Client: This site on a polymerase nucleotidyl transferase domain-containing protein mixes exposed hydrophobic side chains with acidic and basic ones. How can a helical minibinder cover the greasy parts without leaving buried charges unpaired?

The target: MAEESIIKTVKQYLKELLKAGIPVKFGIMFGSHARNQQHKWSDIDLLVISSLYDELYSREDINLLWRTAARTDSRIEPIPVGVNRWKNDDVSTIIETARRDGILIKA

The starting binder: MNQEQVLFYQALEDLYAARKAGDNKLALTNIRQFWSMLLIGGVLPEMIPDIKETIDITEEIIEEWKEAGIDTSKAKRVLARFKALYKKLTQ

The two are predicted to dock like this:
């Protein structure tokens, strides 16, 4: 079970991304927090699902993702994933793991 | 190269700049970004030496922080992720 405070900070992060102009569809939290295996210093592994990442995106788009995490909760490890890749990718172990074990979080 | 592999090399340039500036916190942030680009974009054989160098830089940061009394736990988790990847790529 994911801790309510972790879900709250992830929701806040996704809202900050929306304010910054990233069209976030949702996040998928996976890893130790999704499996309830966290300790207090555990990273928050988060796929950020956005149509922005379906097209060519820039280094600055990635920098914004990470700067926003640093301002919100530095435990957040964001991974940009396009909507089409989220729906259709069948070769990436991290996406398969997130589909199986992840928790969908809406802003 | 796909766009995630291009983004890996751009982040690598930023890592070198952060190291030259003595900003190990920024350097580690760039190394954390590498992880996601490699996981999504995949690894070409010619990228393997750059992954090894990233491991070496992370080990240097850990040693510098140990000597300064700075907490190294996040850097060690980053190192473990990259070492596991490197081992898989070189088997």
């Amino acid at each position: 079970m994911a801790e309510e405070s972790i879900i709250k900070t992830v929701k806040q992060y996704l809202k900050e991304l929306l304010k910054a102009g990233i069209p976030v569809k949702f996040g998928i939290m996976f890893g130790s927090h999704a499996r309830n295996q966290q300790h207090k210093w555990s990273d928050i592994d988060l796929l950020v699902i956005s149509s922005l990442y379906d097209e060519l995106y820039s280094r600055e788009d990635i920098n914004l993702l990470w700067r926003t995490a640093a301002r919100t909760d530095s435990r957040i490890e964001p991974i940009p994933v396009g909507v089409n890749r989220w729906k259709n990718d069948d070769v990436s172990t991290i996406i398969e793991t997130a589909r199986r074990d992840g928790i969908l979080i809406k802003a | 190269m796909n766009q995630e592999q291009v983004l890996f090399y751009q982040a690598l340039e930023d890592l070198y700049a952060a190291r030259k500036a003595g900003d190990n916190k920024l350097a580690l942030t760039n190394i954390r970004q590498f992880w996601s680009m490699l996981l999504i974009g995949g690894v070409l054989p010619e990228m393997i030496p750059d992954i090894k160098e990233t491991i070496d830089i992370t080990e240097e940061i850990i040693e510098e922080w140990k000597e300064a009394g700075i907490d190294t736990s996040k850097a060690k988790r980053v190192l473990a992720r990259f070492k596991a990847l490197y081992k898989k790529l070189t088997q």

Consultant: We can judge each binder mutant against the parent sequence, meaning the best design so far. Every structure and outcome here is a computational prediction, not a measurement.

Client: What does Q33L+S36I do in helix 2?

Consultant: It is predicted to diminish binding. In the parent, Gln33 hydrogen-bonds to target Arg59 and rests against target Trp66, while Ser36 meets target Ile79. Leucine cannot make that hydrogen bond, which may matter, but the mutant has no reliable placement to inspect.

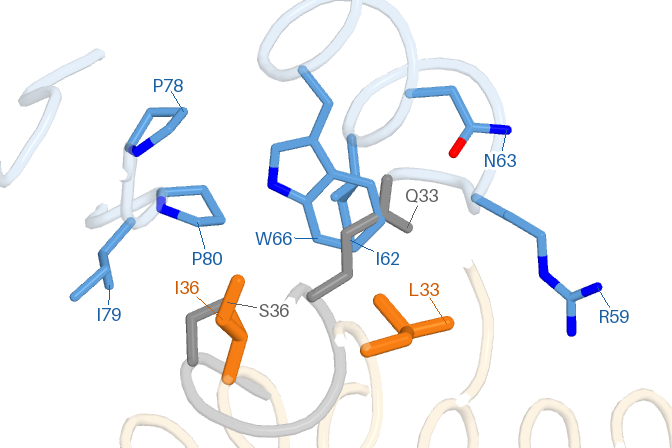
Q33L+S36I near target Arg59, Trp66 and Ile79, with old side chains gray, new ones orange and target residues blue. Here and below, any dashes link polar atoms that lie close in one sampled model; only those that persist from model to model count as bonds in the text.

Client: And L7I+R32E+R77E, across helices 1, 2 and 4?

Consultant: It comes out far behind in the prediction, with no dependable docking. Binder Leu7 normally lies along target residues 57 to 59, and binder Arg32 and Arg77 pair with target Glu77 and Asp43, respectively. Reversing both charges probably sets acid against acid.

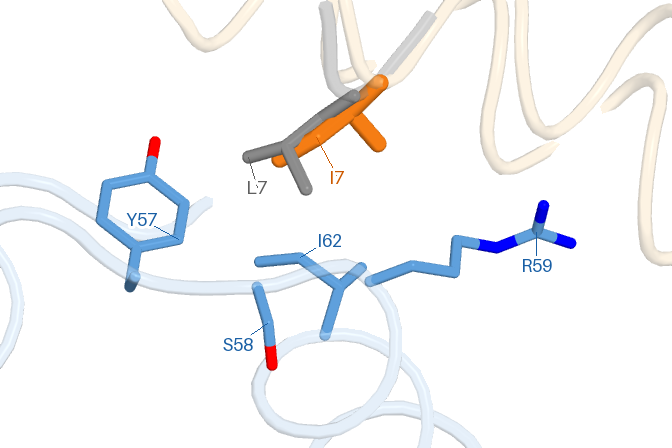
L7I beside target Tyr57, Ser58, Arg59 and Ile62.

Client: What about I40Y in helix 2?

Consultant: This is expected to be a weaker binder. Ile40 nestles among the target's Ile79, Arg85 and Ile95. Tyrosine may be too bulky there, though its position is uncertain.

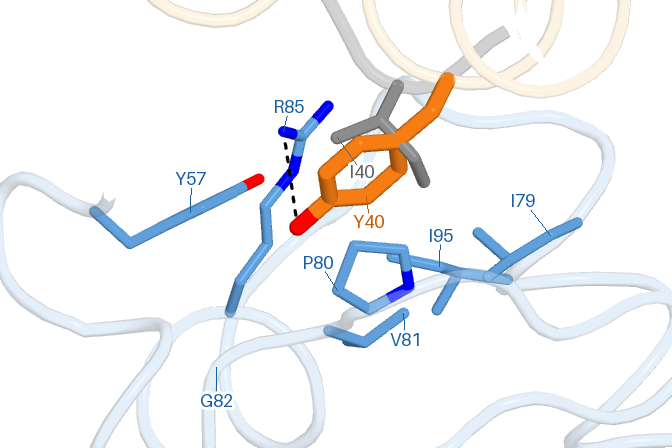
I40Y among target Ile79, Arg85 and Ile95.

Client: R32V+L39F, in the same helix?

Consultant: The pair is predicted to destabilize the complex greatly, leaving no trustworthy arrangement. Valine cannot reproduce Arg32's salt bridge to target Glu77 or its hydrogen bond to the target's Ser74 backbone. Enlarging Leu39, which touches target Ile94, could also contribute.

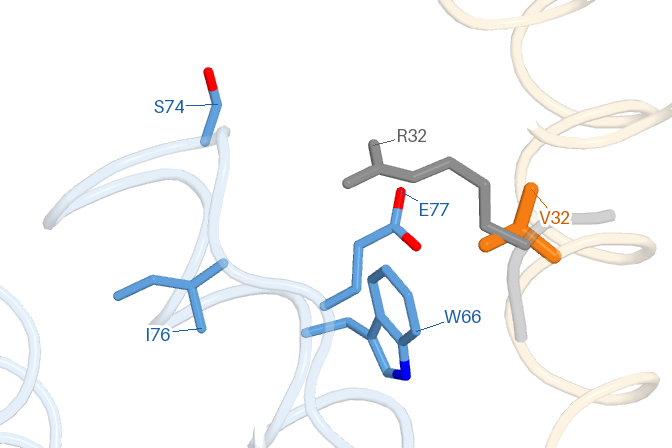
R32V near target Trp66, Ser74 and Glu77.

Client: How does Q3Y+I40L+E59L fare, in helices 1 to 3?

Consultant: It comes out about level in the prediction. Tyr3 keeps glutamine's contacts with target Leu56 and Tyr57 but loses the bond to the target's Glu55 backbone. Leu40 trades target Ile95 for Pro80, and binder position 59 stays off the interface.

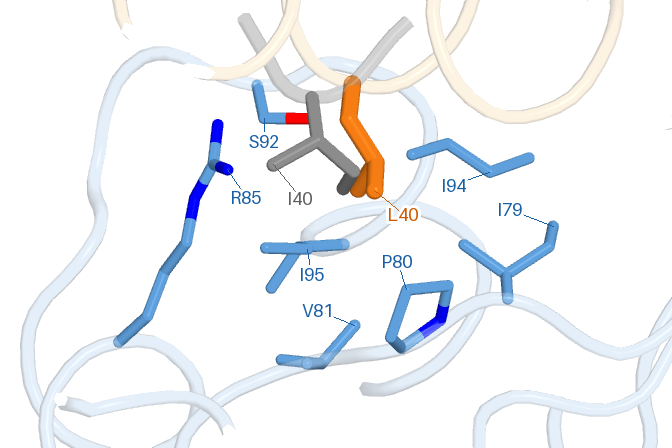
I40L near target Ile79, Pro80, Arg85 and Ile95.

Client: And A11E+Q33Y, in helices 1 and 2?

Consultant: That is expected to be a much weaker binder, and its bound geometry is unresolved. Ala11 only grazes target Arg59, whereas Gln33 hydrogen-bonds to it. A ring at 33 might crowd target Trp66, but the two mutations cannot be separated.

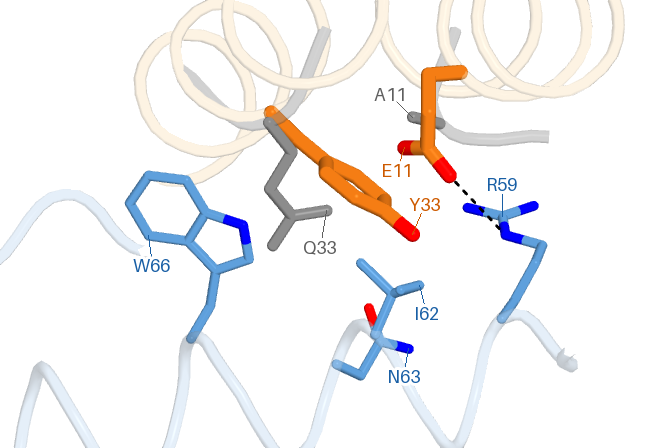
A11E+Q33Y near target Arg59, Asn63 and Trp66.

Client: What happens with N30K+F82Y, in helices 2 and 4?

Consultant: It is predicted to boost binding and becomes the parent sequence. Asn30 hydrogen-bonds to target Arg59; the longer lysine reaches target Asn63 instead. Arg59 also loses binder Gln33 but gains a salt bridge with binder Glu13, plausibly a better partner for its charge. Tyr82 brushes target Glu77, where phenylalanine has no lasting contact. Neither mutation can take sole credit.

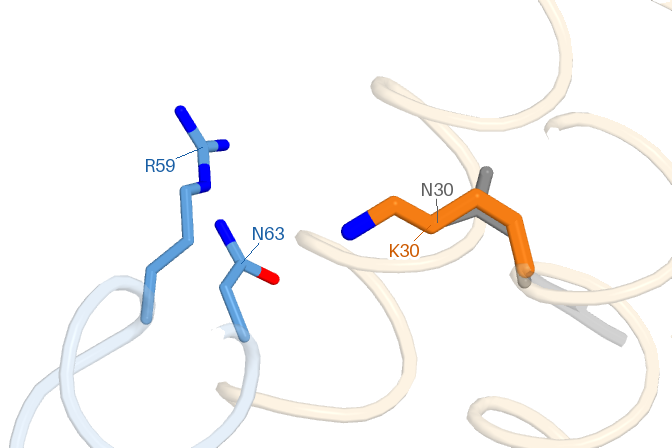
N30K beside target Arg59 and Asn63.

Client: I40L+K74R, also in helices 2 and 4?

Consultant: Predicted binding hardly changes. Arg74 keeps lysine's bonds to target Ser74 and adds a salt bridge to target Asp43, while Leu40 loses target Val81 and Ile95. Gains and losses may cancel.

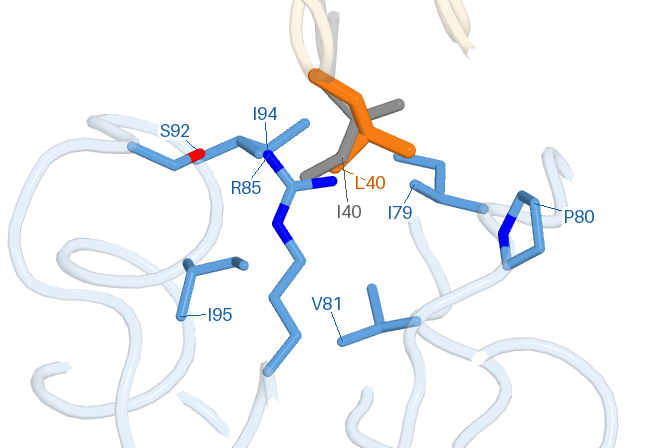
I40L among target Ile79, Val81, Arg85 and Ile95.

Client: What of T29I+E64D+R81L, in helices 2 to 4?

Consultant: It is predicted to diminish binding sharply. Binder Arg81 pairs with the target's Asp43, Asp45 and Glu77, and leucine abandons this acidic cluster. That is the likeliest cause, since binder position 29 still touches target Trp66 and position 64 remains outside the interface.

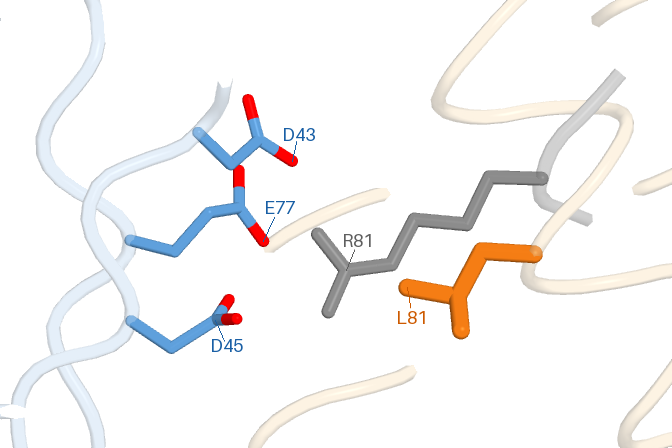
R81L near target Asp43, Asp45 and Glu77.

Client: And T29I+K74R?

Consultant: The prediction is roughly a tie. Ile29 leans on target Trp66 as threonine does, and Arg74 again reaches target Asp43 without evident benefit. T29I thus seems an unlikely cause of the previous drop.

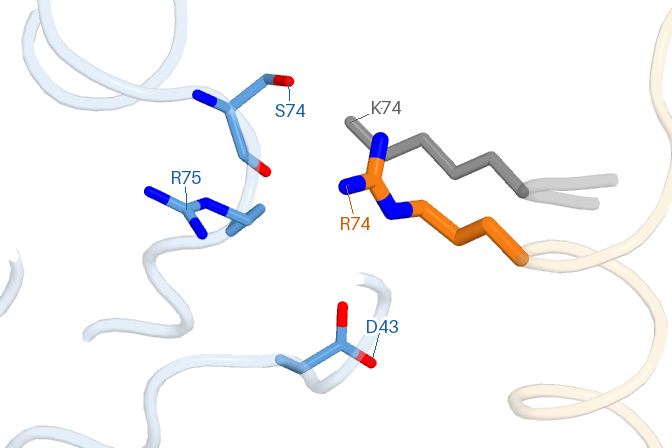
K74R near target Asp43, Ser74 and Arg75.

Client: What does R77P do in helix 4?

Consultant: It is expected to bind about as well. Arginine's links to target Trp41 and Asp43 vanish, and proline meets target His39. Other binder residues may compensate: Arg32 picks up that aspartate, while Ser73 and Lys74 cover the tryptophan.

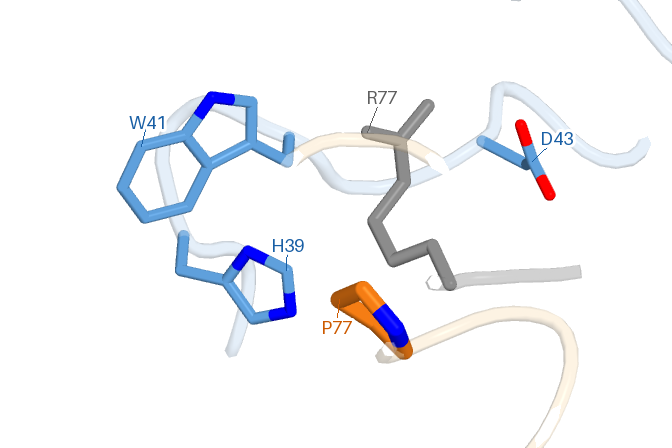
R77P near target His39, Trp41 and Asp43.

Client: And R81K, a turn further along?

Consultant: This is predicted to stabilize the complex, and it is carried forward. Lysine bridges the same target acids as arginine: Asp43, Asp45 and Glu77. Its compact charged group may fit better, but the contacts alone do not explain the gain.

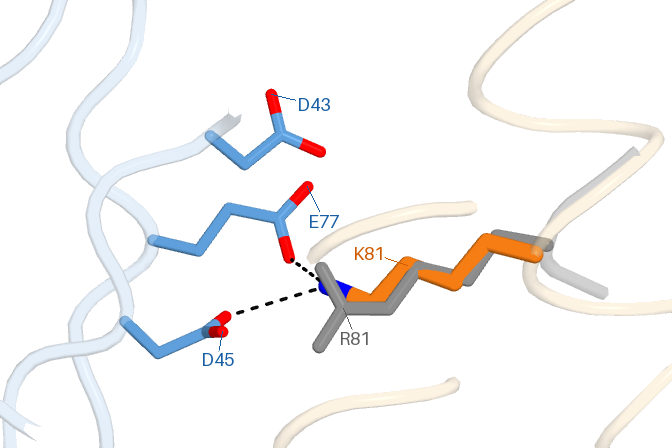
R81K near target Asp43, Asp45 and Glu77.

Client: How about L7K+Q10Y+M37N, in helices 1 and 2?

Consultant: In the prediction it falls far behind. Asn37 loses methionine's packing against target Ile62 and Pro80. Lys7 loses leucine's contacts with target Ser58 and Arg59, while Tyr10 still meets that arginine. Making two hydrophobic contact residues polar probably does the damage.

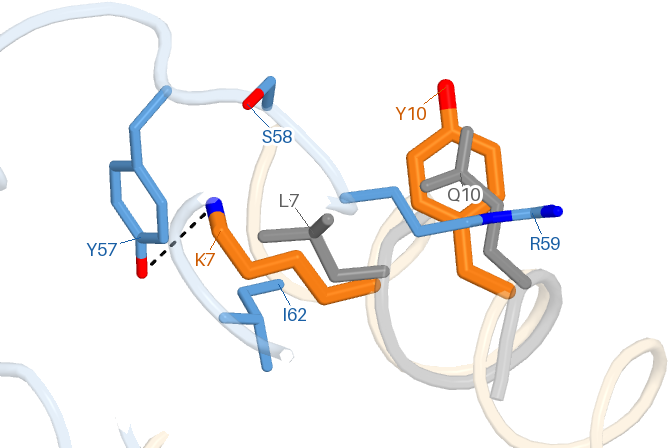
L7K+Q10Y near target Tyr57, Ser58, Arg59 and Ile62.

Client: What about K74R alone?

Consultant: Predicted binding is essentially unchanged. Either side chain hydrogen-bonds to target Ser74.

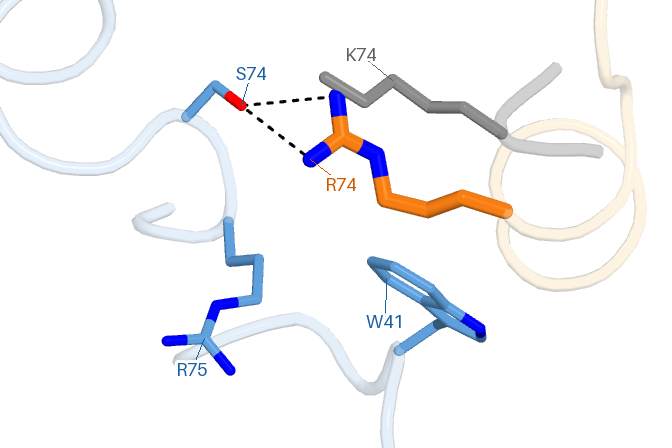
K74R near target Trp41, Ser74 and Arg75.

Client: L26Q, in helix 2?

Consultant: The modelled complex is about as stable as before. Neither leucine nor glutamine engages the target consistently.

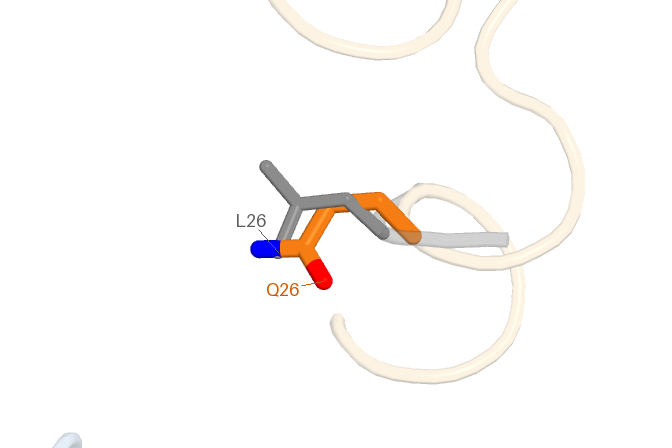
L26Q, with no target residue near enough to draw.

Client: And S36M+L39W+R77F, in helices 2 and 4?

Consultant: It draws about even in the prediction. Met36 lies against target Trp66, Glu77 and Ile79, where serine makes only glancing contacts. Trp39 adds target Phe30, and Phe77 keeps touching target Trp41 without arginine's hydrogen bond. Losses may offset the added packing: binder Thr29 leaves target Trp66, and binder Gln33 loses its bond to target Asn63.

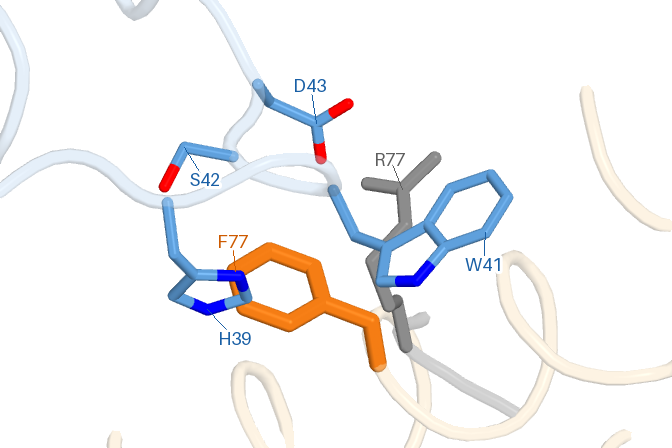
R77F near target His39, Trp41 and Ser42.

Client: What does L12K+W65F+K74R do, in helices 1, 3 and 4?

Consultant: It is expected to be a stronger binder, and all three mutations enter the parent sequence. Arg74 adds a salt bridge to target Asp43, binder Leu39 gains target Ile79, and binder Lys81 lets go of target Asp45. Positions 12 and 65 have no persistent target contact. Since K74R alone changes little, they may act through the binder's fold, though no mutant isolates them.

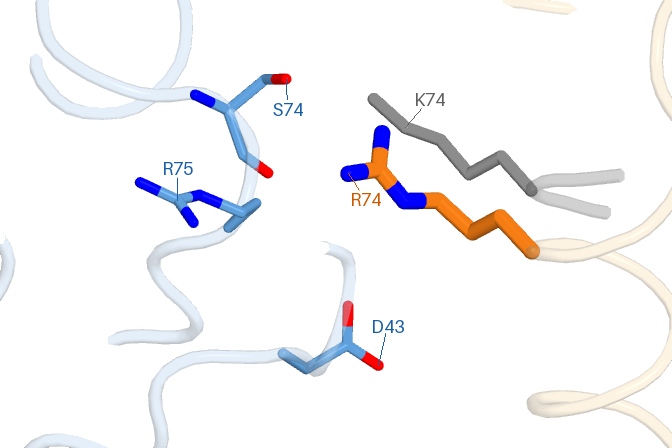
K74R beside target Asp43, Ser74 and Arg75.

Client: And F34M, in helix 2?

Consultant: It comes out ahead in the prediction and is kept. Neither side chain holds a target contact, although the backbone of binder Gln10 gains a hydrogen bond to target Arg59. The helices may settle differently, but the contacts leave the cause unclear.

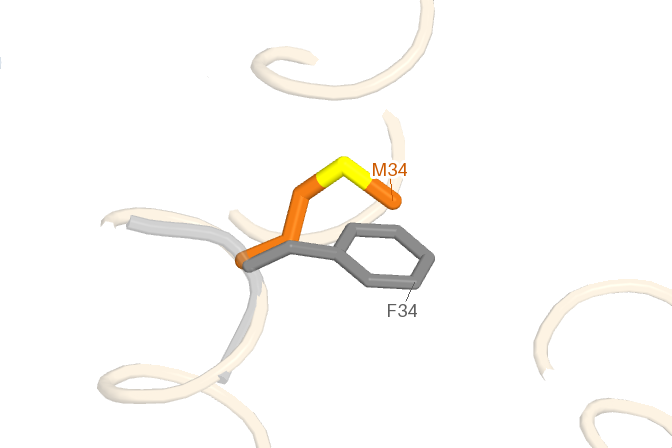
F34M, with no target residue near enough to draw.

Client: Which design is best overall?

Consultant: The one carrying L12K+N30K+F34M+W65F+K74R+R81K+F82Y, which is expected to be a far stronger binder than the start.

Its sequence: MNQEQVLFYQAKEDLYAARKAGDNKLALTKIRQMWSMLLIGGVLPEMIPDIKETIDITEEIIEEFKEAGIDTSRAKRVLAKYKALYKKLTQ

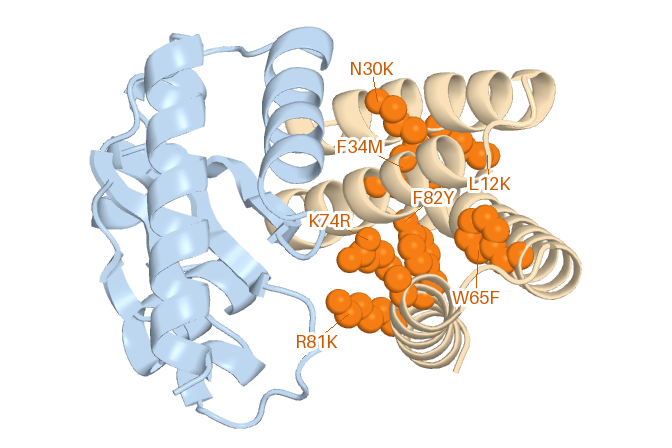
The final complex, with the target pale blue, the binder pale orange and side chains that differ from the start as orange spheres.

Client: So what does this target want from a binder?

Consultant: The predictions favor positive charge facing the target's Asp43 and Glu77, especially binder Arg32 and Lys81, and binder acids at 13 and 14 facing target Arg59. They favor hydrophobic binder residues Leu7, Met37 and Ile40 over the target's Ile62, Pro80 and Ile79, with leucine tolerated at 40. Binder Lys30 and Gln33 supply hydrogen bonds to target Asn63, and the glutamine also covers target Trp66.

Binder positions 74 and 77 look more forgiving, and positions off the interface, such as 34, can matter. The predictions argue against tyrosine at 40 and, from combined mutations only, against removing the positive charge at 32 or 81, replacing Gln33 with leucine or tyrosine, or making 7 and 37 polar.